# Side-chain changes in a nanobody designed against ribosomal protein bS6

The target is small ribosomal subunit protein bS6 from Erysipelotrichaceae.

Target sequence: MNKYELMYIVNVNLDDAETAETIERMHAILTDNGATIDKVDEWGLREFAYEINFQKQGYYVVTTFTSGPEAVSEFRRLARINKRLVRHMIVRLDREN

Starting nanobody, numbered sequentially along the chain: EVQLVESGGGLVQPGGSLRLSCAASGRGSIFGLMGWYRQAPGKGRELVAGILTGMDITGYADSVKGRFTISRDNAKNTLYLQMNSLRPEDTAVYYCAFQGGPKLSDSEKDFKYWGQGTLVTVSS

The predicted pose of the binder on its target:
Amino acid sequence: MNKYELMYIVNVNLDDAETAETIERMHAILTDNGATIDKVDEWGLREFAYEINFQKQGYYVVTTFTSGPEAVSEFRRLARINKRLVRHMIVRLDREN
Amino acid sequence: EVQLVESGGGLVQPGGSLRLSCAASGRGSIFGLMGWYRQAPGKGRELVAGILTGMDITGYADSVKGRFTISRDNAKNTLYLQMNSLRPEDTAVYYCAFQGGPKLSDSEKDFKYWGQGTLVTVSS
């Protein structure tokens, strides 16, 4: 079991209900494959001051979870084909004390 | 808690280059908005470059686009600003800042962690 931090970006064209449904479905992929969700931080829509244009817009979610390799592999597979996700990244946190 | 320490400022001639560094310490989320602000004398702070750490998504103000490059060295936990083709109007104190919060915003008030600043003077 390892601790991971995931960020994913939900398409900005979705309404609030579709965004919530997408978030629920993405986290279900993790939990259905043996993950425990440790923390969810919904960063929300990008709200940058007018001086910078980030390259990616959307609804940002950061999720910390604990799992074996199966949940990570399945999340990556399904996230790559999900039309509602702009981008995702999973990073393994410190695996030693 | 995150602590930020800038370095690399100095005096440079127009057209010259400088590389600013921001050493970050502390443990926390890998993802976060880091950026470089600058403040010229008598002016407000302006965000000139930002990076969403962990994903390498970057953004630049129009006034520096093409001349400045923000990057991060994950092994050293250090943020960089490479400044090329410097102009007198780039003269300012440059601050490294980290948002570290759950809401993604490039508003100055939403950056919780700031360095002490490093002075860049572009002059003949």
């Amino acid at each position: 079991m390892n601790k991971y931090e995931l960020m994913y970006i939900v398409n900005v064209n979705l309404d609030d209900a579709e965004t919530a449904e997408t978030i629920e479905r993405m986290h279900a992929i993790l939990t259905d494959n043996g993950a425990t969700i440790d923390k969810v931080d919904e960063w929300g829509l990008r709200e940058f001051a007018y001086e910078i244009n980030f390259q990616k817009q959307g609804y940002y979610v950061v999720t910390t979870f604990t799992s074996g390799p199966e949940a990570v592999s399945e999340f990556r597979r399904l996230a790559r084909i999900n039309k509602r996700l702009v981008r995702h990244m999973i990073v393994r946190l410190d695996r030693e004390n | 808690e995150v602590q930020l320490v800038e370095s690399g400022g100095g005096l440079v001639q127009p057209g010259g280059s400088l590389r600013l560094s921001c050493a970050a310490s502390g443990r926390g989320s890998i993802f976060g908005l880091m950026g470089w602000y600058r403040q010229a004398p008598g002016k407000g702070r302006e965000l000139v470059a930002g990076i969403l750490t962990g994903m390498d998504i970057t953004g630049y103000a129009d006034s520096v686009k093409g001349r400045f490059t923000i990057s991060r060295d994950n092994a050293k936990n250090t943020l960089y600003l490479q400044m090329n083709s410097l102009r007198p109007e780039d003269t300012a104190v440059y601050y490294c800042a980290f948002q570290g919060g759950p809401k993604l915003s490039d508003s100055e008030k939403d950056f919780k962690y700031w360095g002490q600043g490093t002075l860049v003077t572009v002059s003949s």

All structures and binding changes described here are computed predictions, not laboratory measurements.

## 1. L33P

Introduced into the starting design, L33P produces a predicted loss in binding. The binder's L33, in CDR1, lies against target F54, whereas the proline variant cannot be placed reliably on the target. Proline is shorter and constrains the backbone, either of which could disturb this contact. The starting design remains the running best.

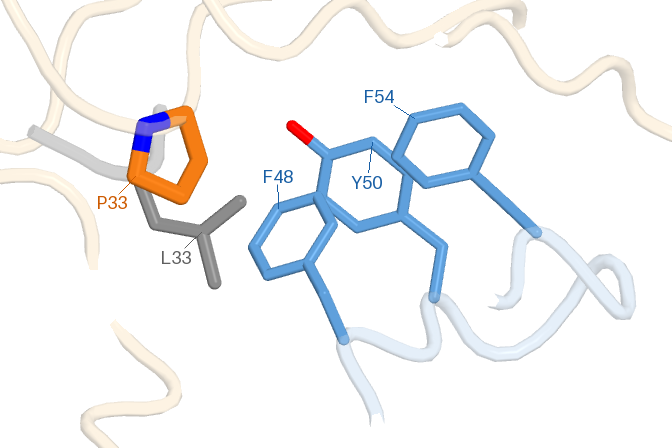
L33P beside target F48, Y50 and F54, with the old side chain gray, the new one orange and target residues blue. Only one of the repeated predictions is pictured each time, with dashes for its possible hydrogen bonds; the text goes by what most predictions agree on, which may be fewer bonds.

## 2. S29T + L33R

S29T + L33R yields a binder expected to grip the target less firmly than the running best. In CDR1, S29 hydrogen-bonds to target E5 and L33 meets target F54. No dependable binding arrangement emerges for the variant. Threonine keeps a hydroxyl, while arginine puts a charge at a hydrophobic contact, but their effects cannot be separated. Neither is kept.

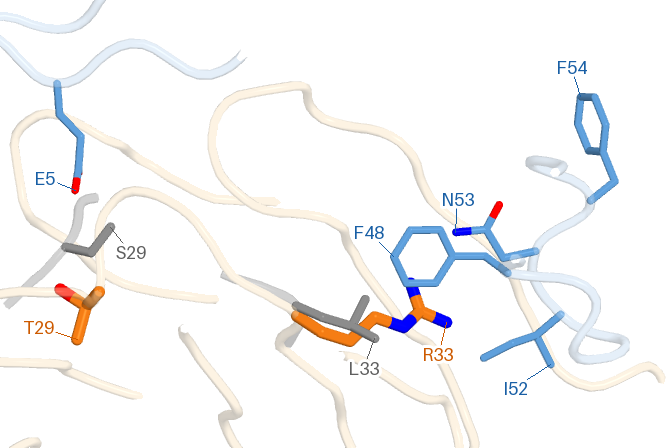
S29T + L33R with target E5, F48, I52, N53 and F54.

## 3. L33G + P102N

L33G + P102N is predicted to be affinity-reducing. Glycine removes the side chain that meets target F54. Asparagine replaces a CDR3 proline that rests against target D41 and makes a backbone hydrogen bond to target W43. The variant's placement is uncertain, perhaps because both changes loosen their loops, and the pair is dropped.

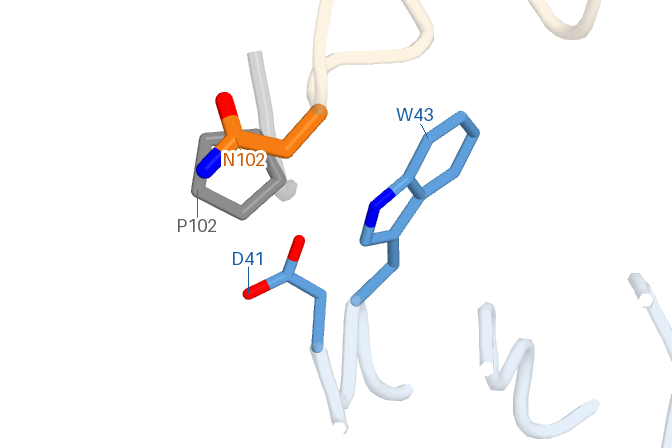
P102N with target D41 and W43.

## 4. F31V + G59F

The modelled effect of F31V + G59F is to reduce binding. In CDR1, F31 covers target strand residues E5, L6, M7 and M89, while G59 in CDR2 only grazes the target's I52–F54 loop. Valine may underfill the first site and phenylalanine may crowd the second, but no trustworthy complex is available to check this. Both are discarded.

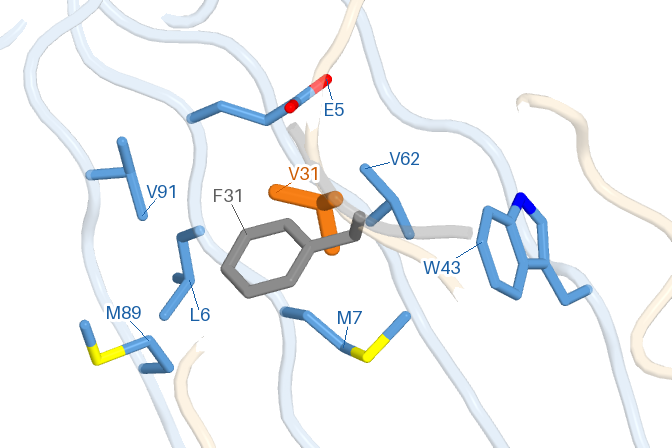
F31V with target E5, L6, M7, W43, V62, M89 and V91.

## 5. I30V

For I30V, the predicted outcome is a large gain of affinity. The binder's I30, in CDR1, makes a backbone hydrogen bond to target E5 and contacts target V91 and L93. Valine keeps the bond and V91 but no longer reaches L93. These contacts do not explain the gain, although a smaller branched side chain may seat the loop more easily. This variant becomes the running best.

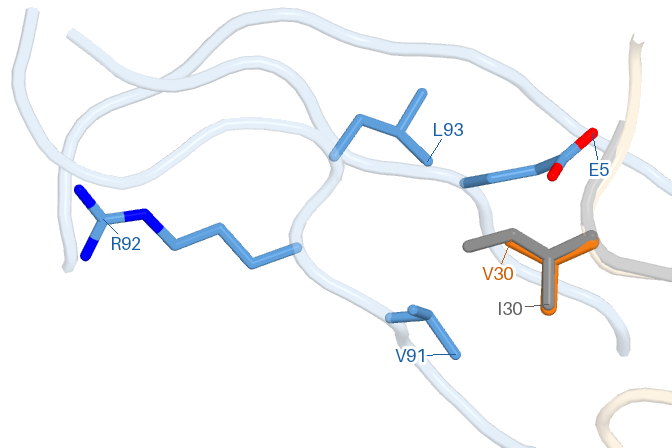
I30V with target E5, V91, R92 and L93.

## 6. S29Q + K103R

Introduced into the running best, S29Q + K103R produces a large predicted loss in binding. Glutamine forfeits the hydrogen bond from S29 to target E5 and finds no lasting partner. In CDR3, K103 only brushes target W43 and E47, whereas arginine lies against W43. The binder's D106 also loses its packing against target A49. The missing E5 bond is a plausible cause, though not an isolated one, and the pair is rejected.

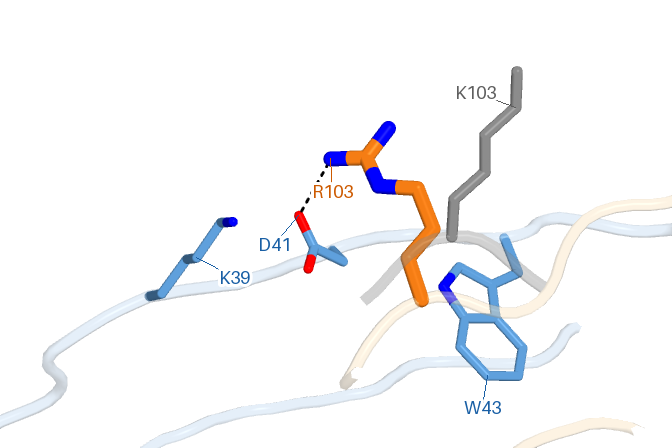
K103R with target K39, D41 and W43, the old binder overlaid on the new pose.

## 7. L104P + D106W

L104P + D106W yields a binder expected to grip the target more firmly than the running best. In CDR3, L104 contacts target W43, F48 and Y60. Proline retains only W43 and adds a backbone hydrogen bond to target R46. D106 hydrogen-bonds to the backbone of target E47 and A49 and lies against F48, A49 and I52. Tryptophan gives up those bonds and covers target A49, I52 and F54.

Elsewhere, the binder's framework Y60 gains hydrogen bonds involving the backbone with target I52 and N53, while L33 leaves target F54. A large aromatic plausibly suits this hydrophobic loop, and proline may stiffen CDR3, but the credit belongs to the pair. Both carry forward.

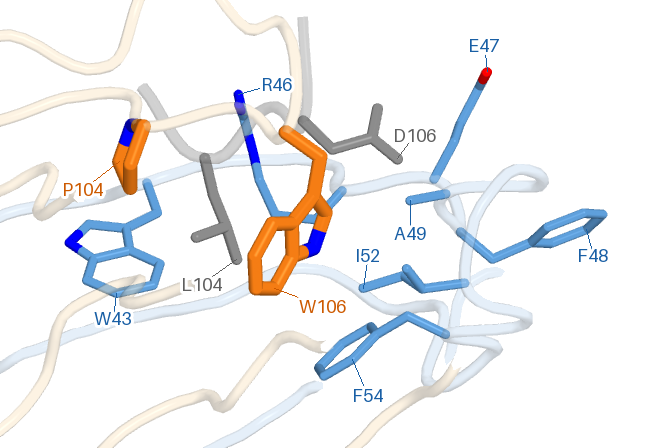
L104P + D106W with target W43, R46, E47, F48, A49, I52 and F54.

## 8. L52I + S107D

L52I + S107D is predicted to be affinity-enhancing. At binder position 52, in CDR2, both isomers contact target M7, W43, F54 and Y60. Neither serine nor aspartate at CDR3 position 107 engages the target consistently.

The differences lie elsewhere. The binder's L33 reaches target W43, and its T58 and Y60 pair backbone to backbone with target Q55 and N53. This replaces the earlier bonds of binder Y60, and W106 leaves target I52. The new pairing may underlie the gain, but which change brings it about is unresolved. Both join the running best.

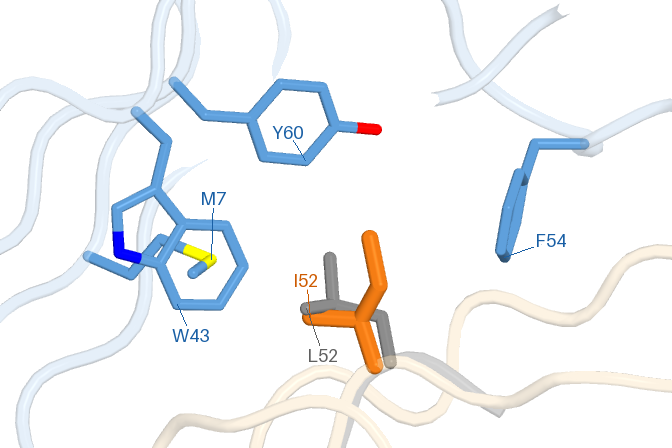
L52I with target M7, W43, F54 and Y60.

## 9. G50V

The modelled effect of G50V is to reduce binding. In CDR2, G50 lightly touches target I52 and F54. Valine makes fuller contact with F54, and binder T58 gains a backbone hydrogen bond to target Q55, but F31 loses target W43. Added bulk here may shift the binder enough to weaken packing elsewhere. Glycine stays.

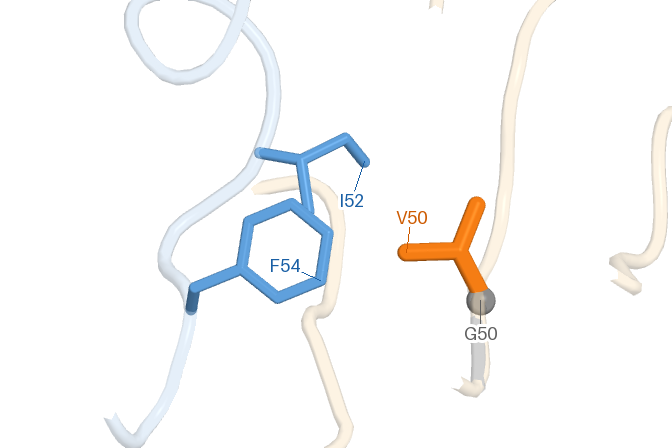
G50V with target I52 and F54.

## 10. G32T + G50K

For G32T + G50K, the predicted outcome is a loss of affinity. CDR1 position 32 stays at the margin of target W43. K50 forms a salt bridge with target E51 and lies along target I52 and F54, and W106 gains target R46. However, F31 again loses target W43, and K103 loses a backbone hydrogen bond to target D41. The new contacts apparently do not compensate, and neither change is retained.

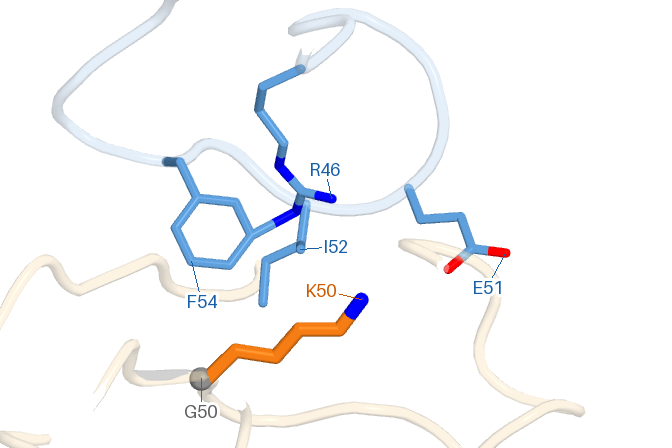
G50K with target R46, E51, I52 and F54.

## 11. F31V + W106F

Introduced into the running best, F31V + W106F produces a large predicted loss in binding. F31 now spans target E5, L6, M7, W43, V62 and M89. Valine adds a backbone hydrogen bond to E5 but no longer reaches L6 or V62. F106 keeps tryptophan's contacts with target F48 and F54. Poorer filling at position 31 is the likelier cause, consistent with step 4, though the smaller ring at 106 may contribute. The running best stands.

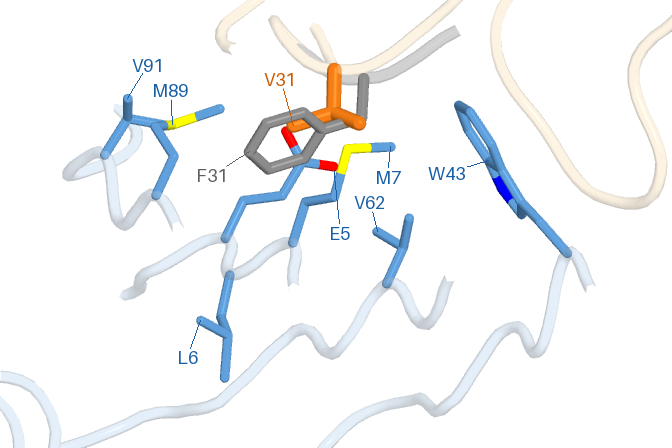
F31V with target E5, L6, M7, W43, V62, M89 and V91.

## 12. S105F

S105F yields a binder expected to grip the target less firmly than the running best. In CDR3, S105 skims target E47. Phenylalanine settles against target R46, but binder L33 loses target W43 and K103 loses its backbone bond to target D41. This suggests that the change unsettles the loop for only a peripheral contact. Serine is kept.

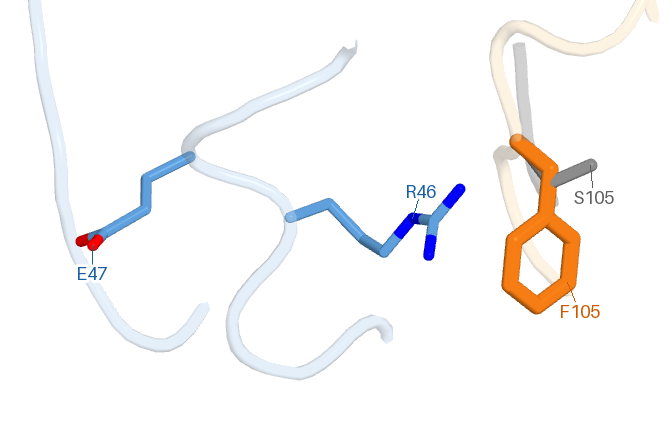
S105F with target R46 and E47.

## 13. I52K + I57D

I52K + I57D is predicted to be strongly affinity-reducing. In CDR2, the binder's I52 sits among target M7, W43, F54 and Y60, and I57 lies along target K56. The variant has no credible placement. Aspartate could in principle pair with K56, but burying lysine in a hydrophobic cluster is probably costly. Both isoleucines stay.

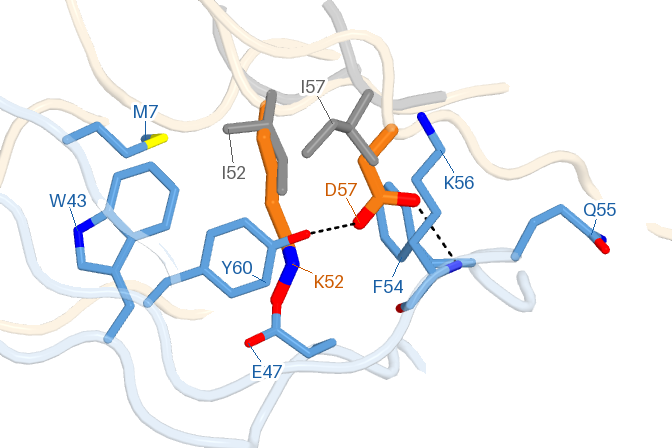
I52K + I57D with target M7, W43, E47, F54, Q55, K56 and Y60.

## 14. M55F + G59D

The modelled effect of M55F + G59D is to reduce binding sharply. In CDR2, M55 contacts target M7, I9, R87, H88 and M89. Phenylalanine keeps these neighbours but loses a backbone hydrogen bond to R87. D59 lacks even glycine's light contact with the target's I52–F54 loop. Binder I57 leaves target K56, and the backbone pairing of binder T58 and Y60 disappears. Aspartate may disrupt this adjoining stretch, although the rigid ring at 55 could also contribute. Neither is adopted.

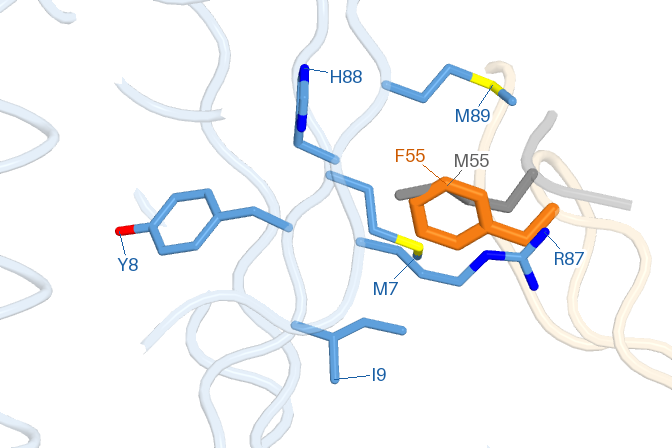
M55F with target M7, Y8, I9, R87, H88 and M89.

## 15. G50K + S105A

For G50K + S105A, the predicted outcome is a loss of affinity. K50 again lies along target I52 and F54, this time without the salt bridge, and A105 gives up serine's slight contact with target E47. W106 gains target R46, but L33 loses target W43 and K103 loses its bond to target D41. That bond also breaks in steps 10 and 12, so either change could be responsible. The pair is set aside.

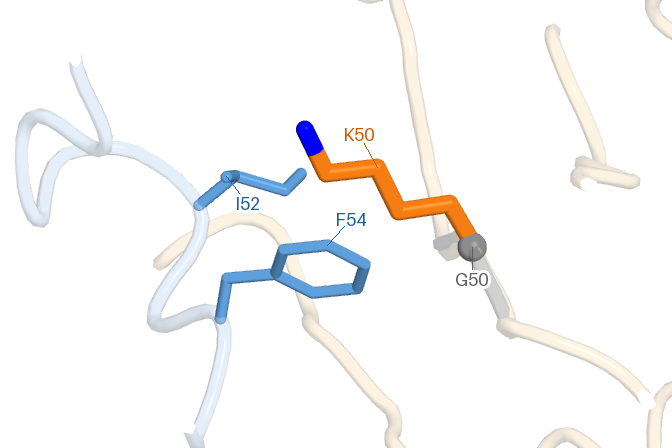
G50K with target I52 and F54.

## 16. I57V + G59R

Introduced into the running best, I57V + G59R produces a large predicted loss in binding. V57 keeps target K56 and adds F48, while R59 leaves the target's I52–F54 loop and only grazes E47 and E51. The binder shifts, separating its framework L47 from target I52, its I52 from target Y60 and its M55 from target H88. As in steps 4 and 14, position 59 may lack room for a side chain, though it is never changed alone. Both changes are rejected.

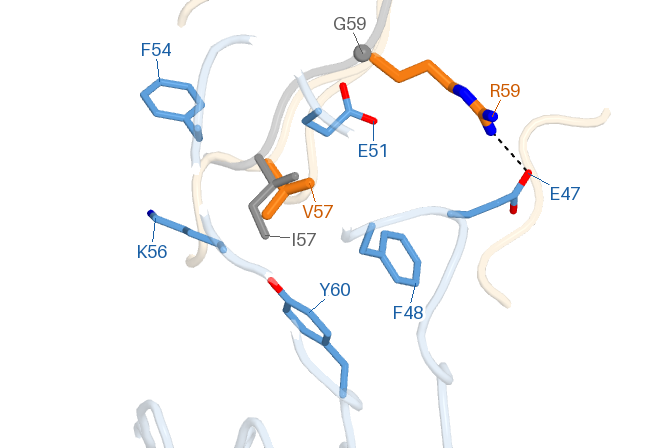
I57V + G59R with target E47, F48, E51, F54, K56 and Y60, the old binder overlaid on the new pose.

## 17. F31K

F31K is predicted to be strongly affinity-reducing. The ring that spans target E5, L6, M7, W43, V62 and M89 gives way to a flexible, charged chain, and the variant cannot be positioned reliably. Despite the nearby acidic E5, this site appears to need hydrophobic bulk, as both F31V variants also suggest. Phenylalanine stays.

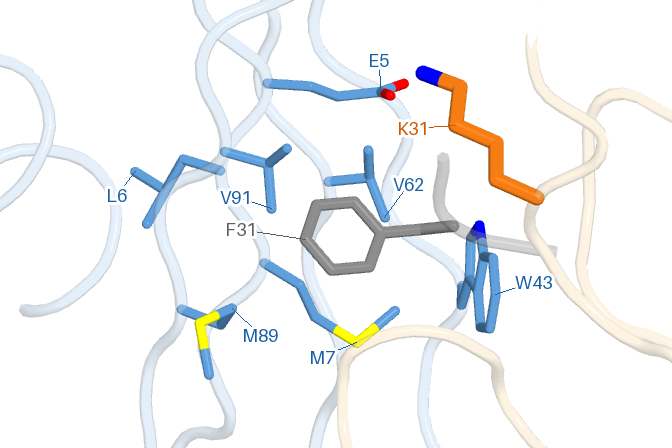
F31K with target E5, L6, M7, W43, V62, M89 and V91, the variant overlaid on the earlier design's pose.

## What the predictions favor

The best design overall comes from step 8 and carries I30V + L52I + L104P + D106W + S107D. Its interface is modelled with confidence, and it is predicted to bind far better than the starting design.

Final nanobody: EVQLVESGGGLVQPGGSLRLSCAASGRGSVFGLMGWYRQAPGKGRELVAGIITGMDITGYADSVKGRFTISRDNAKNTLYLQMNSLRPEDTAVYYCAFQGGPKPSWDEKDFKYWGQGTLVTVSS

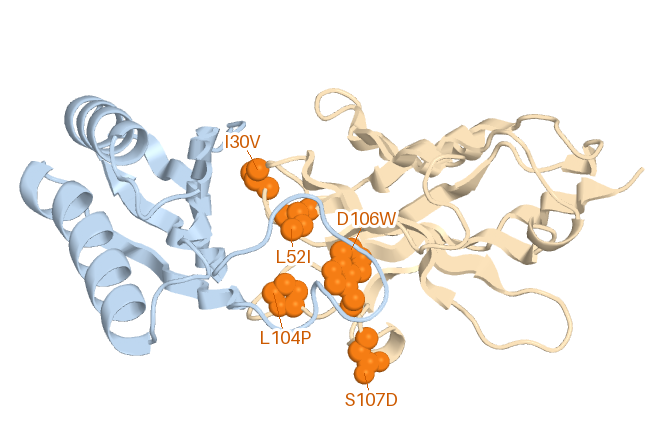
The final complex, with the target pale blue, the binder pale orange and side chains that differ from the start as orange spheres.

On the target's strands, the predictions favor hydrophobic coverage around M7, W43 and M89. The binder supplies this with aromatic F31, branched I52, flexible M55 and L33. At the edge of this surface, compact V30 meets target V91 and S29 offers a short hydrogen-bond donor to target E5.

On the target's loop, the favored design sets W106 against F48 and F54, with nearby P104 against target W43. These two binder residues are supported only as a pair. Binder L47 and I57 rest against target I52 and K56, and backbone bonds link binder T58, Y60 and K103 to target Q55, N53 and D41.

The predictions argue against shrinking or charging binder position 31, adding a side chain at 50 and placing a bulky ring at 105. Less directly, they disfavor replacing L33 or G59 and putting a charge at binder position 52. A new peripheral contact, even a salt bridge, is not expected to help when it costs packing on target W43 or established backbone hydrogen bonds.